Client: The target is a PucR family transcriptional regulator from Streptomyces: MSAVDEQAAAPTAPAAEDPIDVGTIEATIAAALRSGTSSMHAGEIVDLERMLRGHIALLLPSARQAAERLWRGGIDWHRRTARLDGIERQTRQGLGDSTFSGLVQVQLLARDCLWLLDEYTMRVAP

The starting minibinder is: VDIDFIIYIIDYGEYFDFDEDEYDIFYFIIEFAANSGDYSAAIRALLRLLNRIRYRRRYYRFRRR

Here is the predicted structure of the unmutated complex.
């Protein structure tokens, strides 16, 4: 029974095909954006940054696929593509060399993740 | 020095179009600098914000045409 859990944790199952858990992503975003309670220490910042990067990685392929359906000569295609390129670059910035830089990075990732999530939820309504 | 730092940061911010989210983060950084006095950390965080905005603006301007 419990031994099966170790195999389920093995890297043989690609998670990219799983349904997107909107509730979990919303909770991560809310935790990152909560400013009134954010006596955030370094450990929380690291955890949130990791979770946000993971959520963004889950949302980005869907957003890119949706953008490919737009007219490539149109301004919407260019704006959306530039936005997605920028989000991808932001995820590669890392936390920086101070706790405050890491906090700012988490704030930026949370807002990028929120934008991706909002776009995703609008698309699920065919 | 403190006033010069704040003026320098505000002057750089005026060269970039901030959206509402980016203004929130910009003022968050300024308030951190004023309250903590840790201008080194504030500058590094601001450079992260400016790098993001500068790169996005180049993309939007070129891609619109």
């Amino acid at each position: 029974m419990s031994a099966v859990d170790e195999q389920a944790a093995a890297p043989t199952a690609p998670a990219a095909e799983d349904p997107i858990d909107v509730g979990t992503i919303e909770a991560t975003i809310a935790a990152a954006l909560r400013s009134g309670t954010s006596s955030m220490h370094a450990g929380e910042i690291v955890d949130l940054e990791r979770m946000l990067r993971g959520h963004i990685a889950l949302l980005l392929p869907s957003a890119r696929q949706a953008a490919e359906r737009l007219w490539r000569g149109g301004i919407d295609w260019h704006r959306r593509t530039a936005r997605l390129d920028g989000i991808e670059r932001q995820t590669r910035q890392g936390l920086g060399d101070s706790t405050f830089s890491g906090l700012v990075q988490v704030q930026l990732l949370a807002r990028d993740c929120l934008w991706l999530l909002d776009e995703y939820t609008m698309r699920v309504a065919p | 020095v403190d006033i010069d730092f704040i003026i320098y940061i505000i002057d750089y911010g005026e060269y970039f179009d901030f959206d509402e989210d980016e203004y929130d983060i910009f003022y968050f950084i300024i308030e951190f600098a004023a309250n903590s006095g840790d201008y080194s950390a504030a500058i590094r965080a601001l450079l992260r914000l400016l790098n993001r905005i500068r790169y996005r603006r180049r993309y939007y301007r070129f891609r619109r045409r």

Consultant: All structures and effects on binding here are computed predictions, with no assay behind them.

Client: In the first step, does the binder with Ile25Phe, Tyr59Phe and Arg63Leu bind more or less avidly than the start?

Consultant: Far less avidly, by prediction. Binder Ile25, on helix 2, originally rests against target Gln107 and Leu108, and binder Tyr59, on helix 3, against target Ala82. A ring at 25 may be too bulky, but the variant has no reliable placement to confirm this. The start remains the baseline.

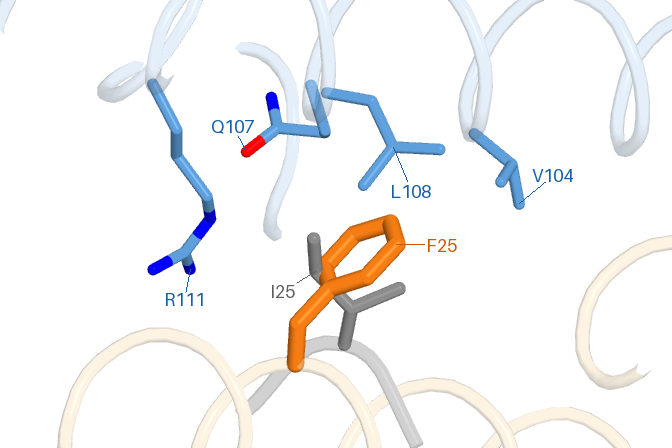
Binder Ile25Phe, with the old side chain gray, the new one orange, and target Val104, Gln107, Leu108 and Arg111 blue. Dashes in these pictures mark polar contacts in a single prediction; the text counts only contacts that most of the models share.

Client: Is complex formation favoured or disfavoured by Phe32Asp, Ala41Leu and Arg48Leu?

Consultant: Strongly disfavoured in the model, which finds no convincing complex. In the baseline, binder Phe32 lies against target Phe100, while binder Arg48 hydrogen-bonds to target Gln105 and the Gly94 backbone. Aspartate is a poor partner for a ring, and leucine cannot make those bonds, so either may contribute.

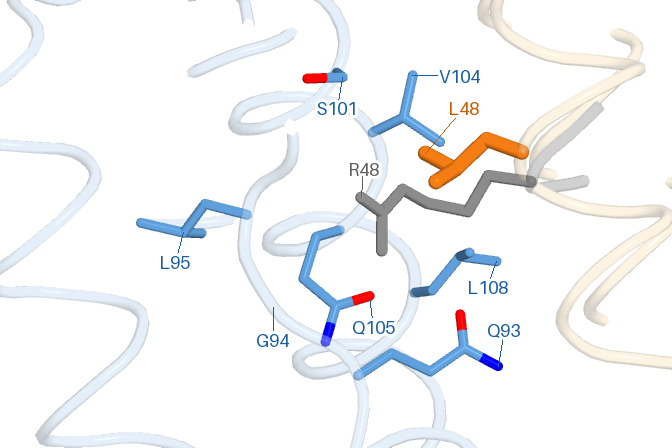
Binder Arg48Leu beside target Gly94, Gln105 and Leu108.

Client: Would the Ile9Leu, Tyr15Ser, Arg44Ser and Tyr55Trp variant bind the target better or worse than the baseline?

Consultant: It is predicted to bind better, and it becomes the baseline. Binder Trp55 lies against target Arg89 as the tyrosine did, perhaps offering it a broader aromatic face. Binder position 44 gives up its salt bridge to target Asp97, while binder Arg48 gains a hydrogen bond to target Ser101. The binder's helix 1 positions, 9 and 15, make no lasting target contact. No single edit can take the credit.

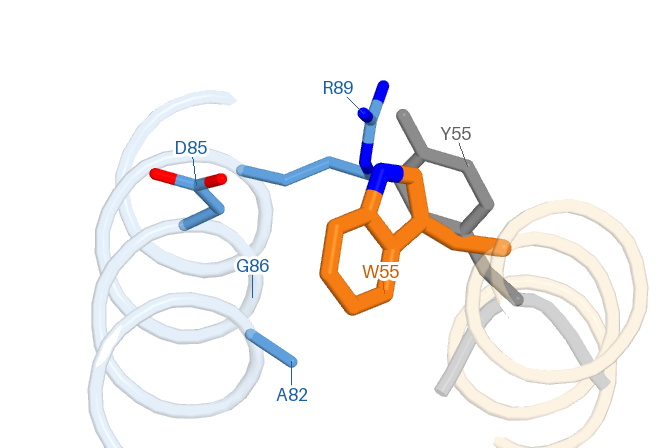
Binder Tyr55Trp beside target Asp85 and Arg89.

Client: Characterise the binding outcome of Asp24Glu, Phe28Gln, Ser44Leu and Leu49Gly.

Consultant: Predicted binding is severely impaired, with no dependable docking. Binder Phe28 normally covers target Gly36, Phe100 and Leu103, a nonpolar patch that glutamine probably suits poorly. Glycine at 49 may also loosen the binder's helix 3.

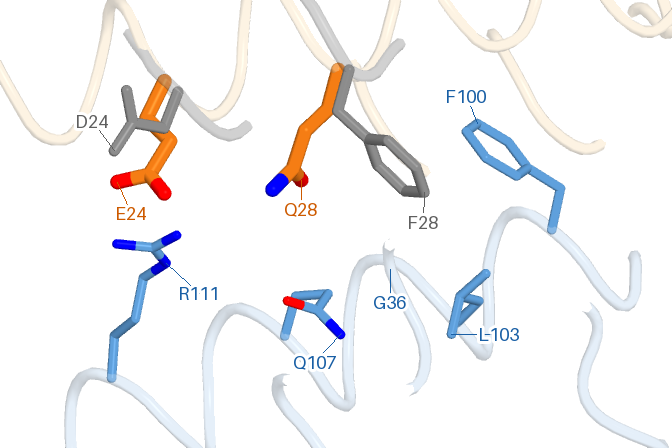
Binder Phe28Gln and Asp24Glu, overlaid on the baseline pose, near target Phe100, Leu103 and Arg111.

Client: Does the Asp24Gln, Phe32Met and Arg63Leu variant bind more or less avidly?

Consultant: Much less avidly, the model suggests. Neutral Gln24 on the binder loses the salt bridge to target Arg111, a plausible cost. Binder Met32 still meets target Phe100, now joined by binder Ala41, and binder Leu63 reaches target His78, but these contacts evidently do not compensate.

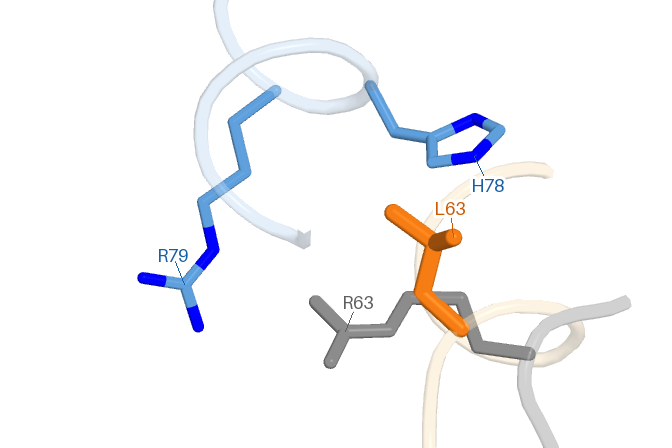
Binder Arg63Leu near target His78 and Arg79, with the old binder overlaid on the new pose.

Client: Do Ile25Tyr, Phe28Leu and Arg52His favour or disfavour the complex?

Consultant: They are predicted to disfavour it heavily. Binder Tyr25 hydrogen-bonds to target Gln107 but leaves Leu108. Binder Leu28 loses target Gly36 and Leu103, and binder Ile29 loses target Val104. Binder His52 makes a hydrogen bond to target Asp112 in place of a salt bridge. Those losses may outweigh the new contacts farther along helix 3.

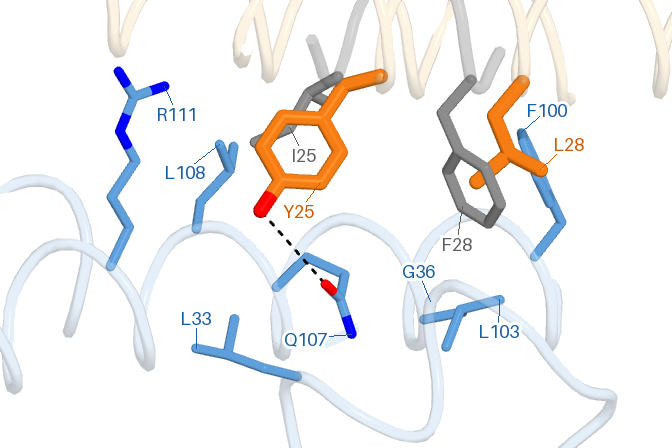
Binder Ile25Tyr and Phe28Leu beside target Phe100, Leu103, Gln107 and Leu108.

Client: Would the Ile25Leu, Phe32Trp and Arg48Tyr variant bind better or worse?

Consultant: Far worse, by prediction, with no clear binding position. The large rings might crowd target Phe100 and the area around Gln105, and tyrosine is unlikely to reproduce binder Arg48's hydrogen bonds.

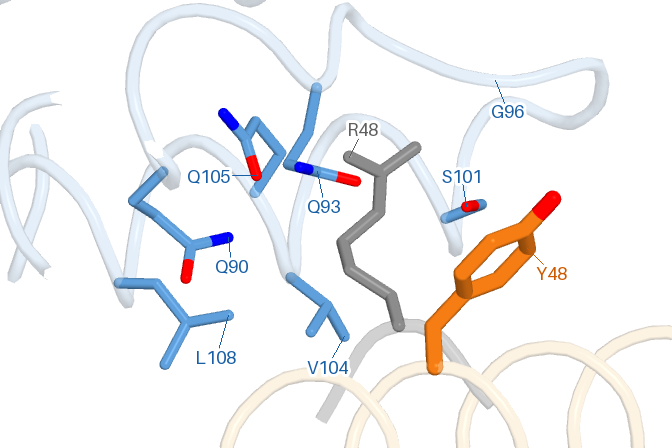
Binder Arg48Tyr, overlaid on the baseline pose, near target Ser101, Val104 and Gln105.

Client: How would you characterise Ile25Glu, Trp55Val and Arg63Trp?

Consultant: Modelled binding is greatly impaired, and the placement is uncertain. Glutamate would bring a charge against nonpolar target Leu108, while valine removes the ring beside target Arg89. Either could be costly.

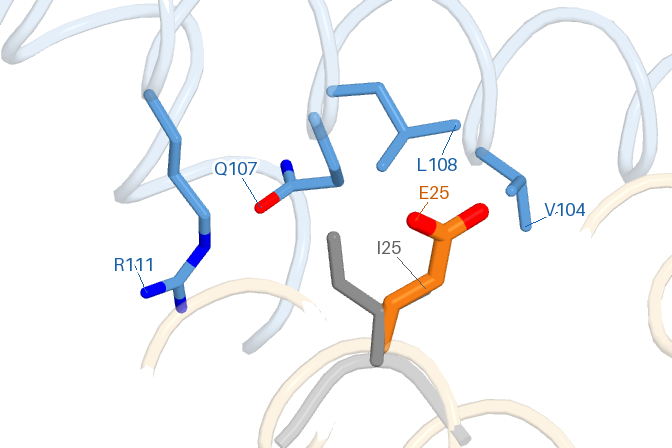
Binder Ile25Glu, overlaid on the baseline pose, near target Gln107, Leu108 and Arg111.

Client: Is binding more or less avid with Asp21Glu, Ile29Met, Ser44Ala and Tyr59Phe?

Consultant: Much less avid in the prediction, which yields no trustworthy complex. Lengthening binder Asp21 might disturb its salt bridge to target Arg111, but the contacts do not explain so large a loss from such mild edits.

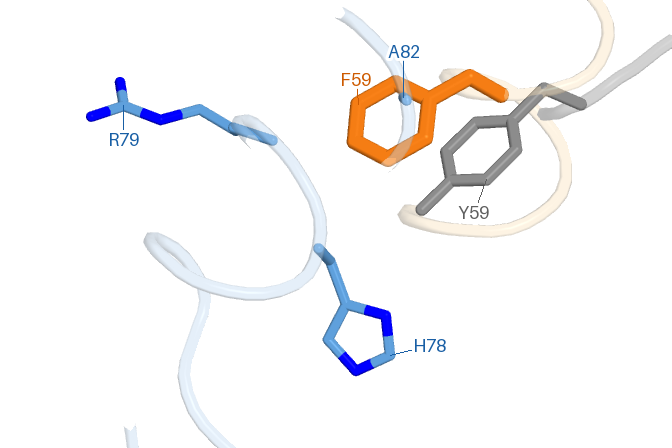
Binder Tyr59Phe, overlaid on the baseline pose, near target His78 and Ala82.

Client: Is association favoured or disfavoured by Ile25Val, Phe28Tyr, Phe32Asp and Arg52Lys?

Consultant: Sharply disfavoured, as computed, with no settled arrangement. Aspartate again replaces a ring beside target Phe100. Lysine keeps binder Arg52's charge but may not engage both target Gln90 and Asp112 as arginine's branched tip does.

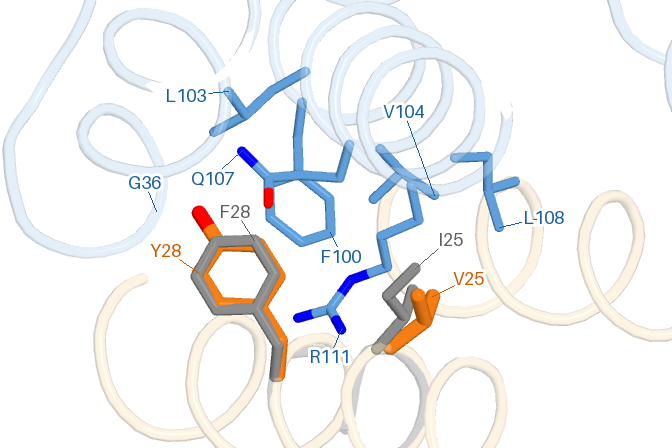
Binder Phe28Tyr and Ile25Val, overlaid on the baseline pose, near target Phe100, Leu103 and Leu108.

Client: Would the Asp21Pro, Ala41Asn and Arg52Glu variant bind better or worse than the baseline?

Consultant: Far worse binding is expected, and the variant cannot be reliably placed. This step removes salt-bridge partners of target Arg111 and Asp112, and binder Glu52 would probably repel the latter.

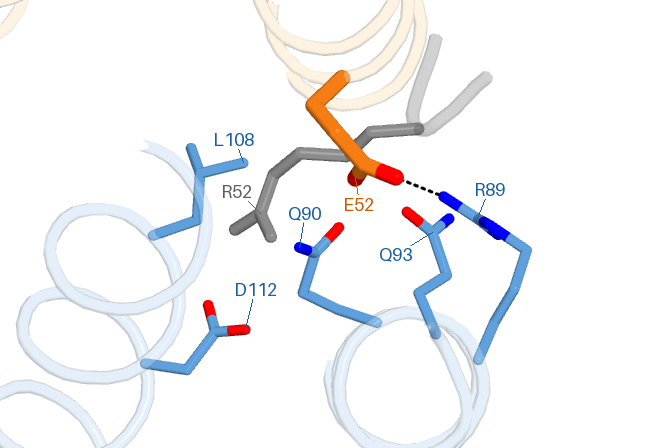
Binder Arg52Glu beside target Gln90, Leu108 and Asp112.

Client: Characterise the effect of Ala41Arg, Leu49Val and Tyr59Glu.

Consultant: Predicted binding is impaired. Binder Arg41 settles against target Ser98, and binder Val49 only grazes target Val104. Binder Glu59 keeps the contact with target Ala82 but sits near Asp85, so repulsion between acids may contribute.

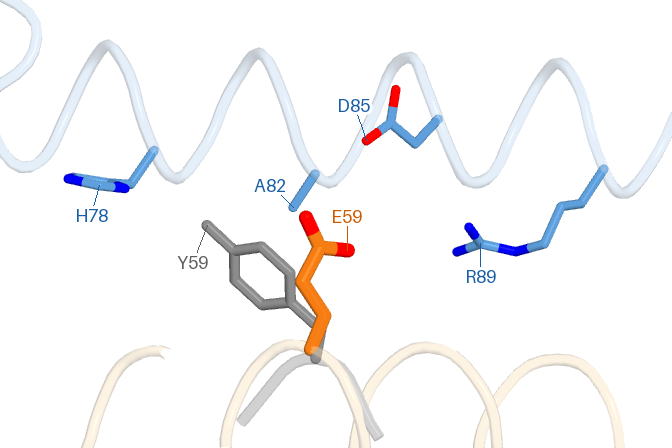
Binder Tyr59Glu beside target Ala82 and Asp85.

Client: Does the Asp21Glu, Arg48Lys and Arg52Leu variant bind more or less avidly?

Consultant: Far less avidly, according to the model, with no credible docking. Leucine at binder position 52 can neither pair with target Asp112 nor hydrogen-bond to Gln90, though the other edits may share the blame.

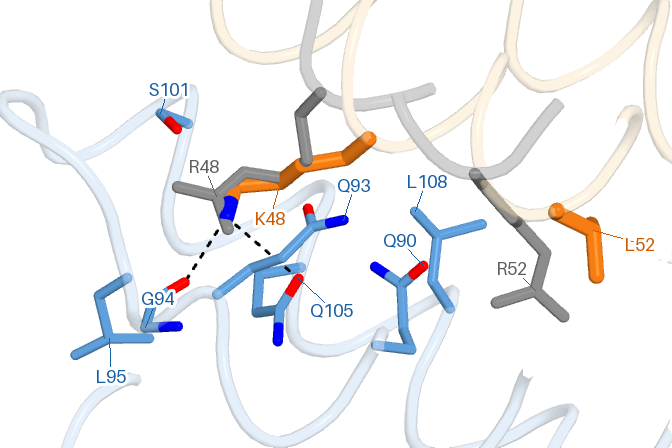
Binder Arg48Lys and Arg52Leu beside target Gln90, Gln105 and Leu108.

Client: Do Arg48Glu, Arg52Lys and Trp55Phe favour or disfavour complex formation?

Consultant: They strongly disfavour it in the prediction, leaving the geometry unresolved. Replacing both binder arginines probably disrupts hydrogen bonds to target Gln90, Ser101 and Gln105, and phenylalanine offers target Arg89 a smaller face.

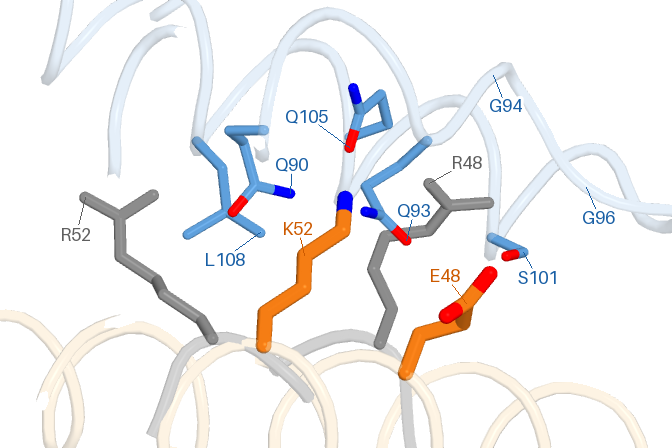
Binder Arg48Glu and Arg52Lys, overlaid on the baseline pose, near target Gln90, Ser101 and Gln105.

Client: Would the Asp24Glu, Ile25Val, Tyr59Phe and Arg63Leu variant bind better or worse?

Consultant: Neither; predicted binding is about the same, so the baseline stays. Binder Glu24 touches target Arg111 without the salt bridge, binder Val25 keeps only target Leu108, and binder Phe59 adds target His78. Binder Leu63 has no lasting contact. These edits are tolerated together, which hints that their companions mattered more in earlier steps.

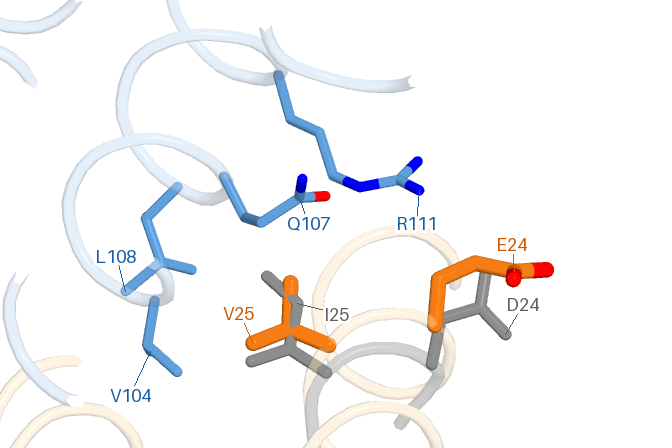
Binder Ile25Val and Asp24Glu beside target Gln107, Leu108 and Arg111.

Client: Characterise the binding outcome of Ile25Val, Ile29Trp and Arg48Val.

Consultant: Predicted binding is greatly improved, and this becomes the baseline. Where binder Ile29 touched target Phe100 and Val104, Trp29 also reaches target Gly36, Leu103 and Gln107, hydrogen-bonding to that glutamine. Tryptophan's broad ring and NH group seem suited to a nonpolar patch with a polar edge. Binder Val48 trades arginine's hydrogen bonds for packing against target Ser101 and Val104. Binder Val25 keeps target Leu108 and may leave room for the tryptophan.

The binder also shifts. Its Asp21 gains a salt bridge to target Arg83, and its Asp38 meets target Phe100 as its Phe28 and Ala45 leave that ring. Trp29 is a tempting explanation, but no variant isolates it.

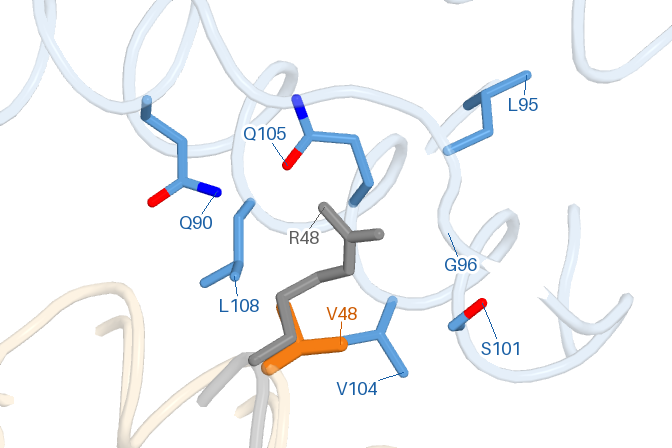
Binder Arg48Val beside target Ser101, Val104 and Gln105.

Client: Is binding more or less avid with Phe28Ile, Ala41Ser, Trp55Tyr and Tyr59Met?

Consultant: Much less avid, as modelled, with no reliable placement. In the new baseline, binder Phe28 rests on target Gly36 and Thr37, binder Ala41 on target Phe100 and binder Trp55 on target Arg89. The edits may weaken this packing, and methionine cannot replace binder Tyr59's hydrogen bond to target Asp85.

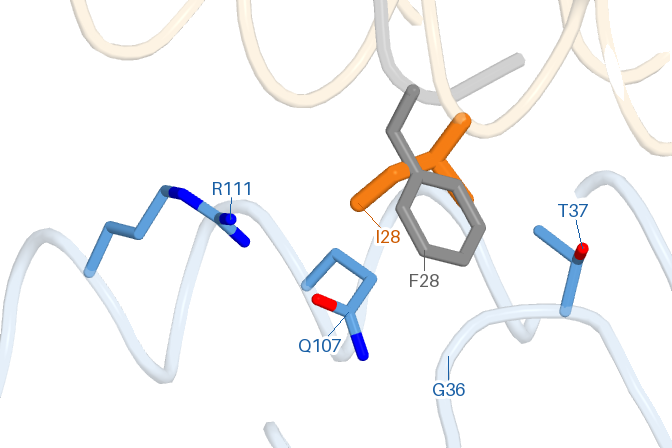
Binder Phe28Ile beside target Gly36 and Thr37.

Client: Is the complex favoured or disfavoured by Asp21Glu, Glu22Val, Phe28His and Arg52Ile?

Consultant: Heavily disfavoured, by prediction, and no convincing arrangement emerges. Isoleucine cannot keep binder Arg52's polar links to target Gln90 and Asp112, and a longer acid at binder position 21 may fit target Arg83 and Arg111 less well.

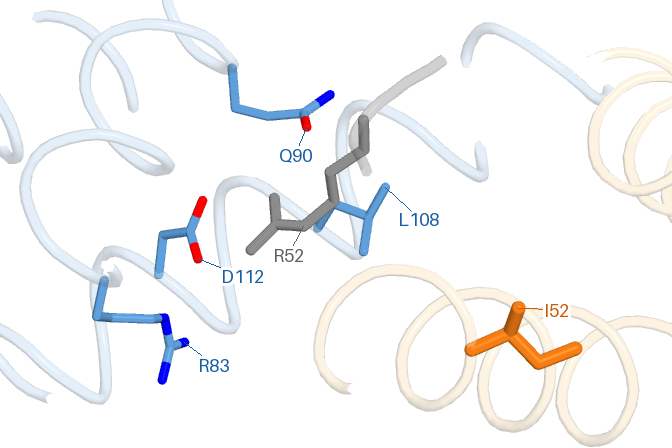
Binder Arg52Ile, overlaid on the baseline pose, near target Arg83, Gln90, Leu108 and Asp112.

Client: Which design is best overall?

Consultant: The one carrying Ile9Leu, Tyr15Ser, Arg44Ser and Tyr55Trp, followed by Ile25Val, Ile29Trp and Arg48Val. It is predicted to bind far better than the start, with a confidently modelled interface.

Its sequence is: VDIDFIIYLIDYGESFDFDEDEYDVFYFWIEFAANSGDYSAAISALLVLLNRIRWRRRYYRFRRR

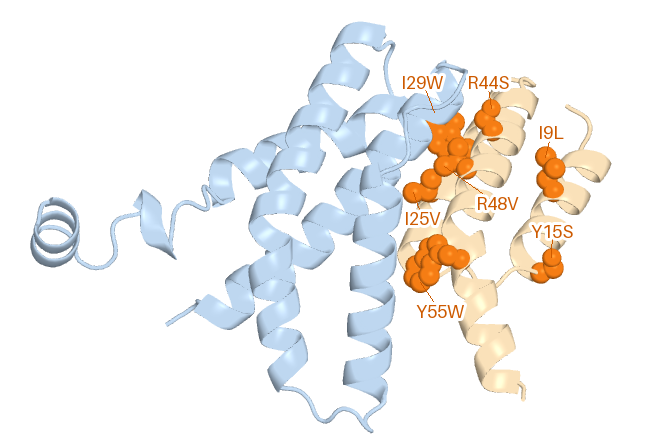
The final complex, with the target pale blue, the binder pale orange and side chains that differ from the start as orange spheres.

Client: What does this target want from a binder?

Consultant: The predictions favour a nonpolar centre over target Phe100, Leu103, Val104 and Leu108. The binder supplies it with a large tryptophan at 29, compact valines at 25 and 48, and Phe32, Ala41 and Leu49, while its Phe28 covers target Gly36 and Thr37.

Around that centre, they favour complementary polar groups: binder Asp21 and Asp24 facing target Arg111, and binder Arg52 linking target Gln90 and Asp112. Farther along helix 3, binder Trp55 offers a ring to target Arg89, and binder Tyr59 a hydrogen bond to target Asp85.

On the binder, they argue against acids at 25, 32 or 59, rings at 25, and replacing Asp21, Phe28, Phe32 or Arg52. Every step combines several edits, so these preferences are inferences about each position.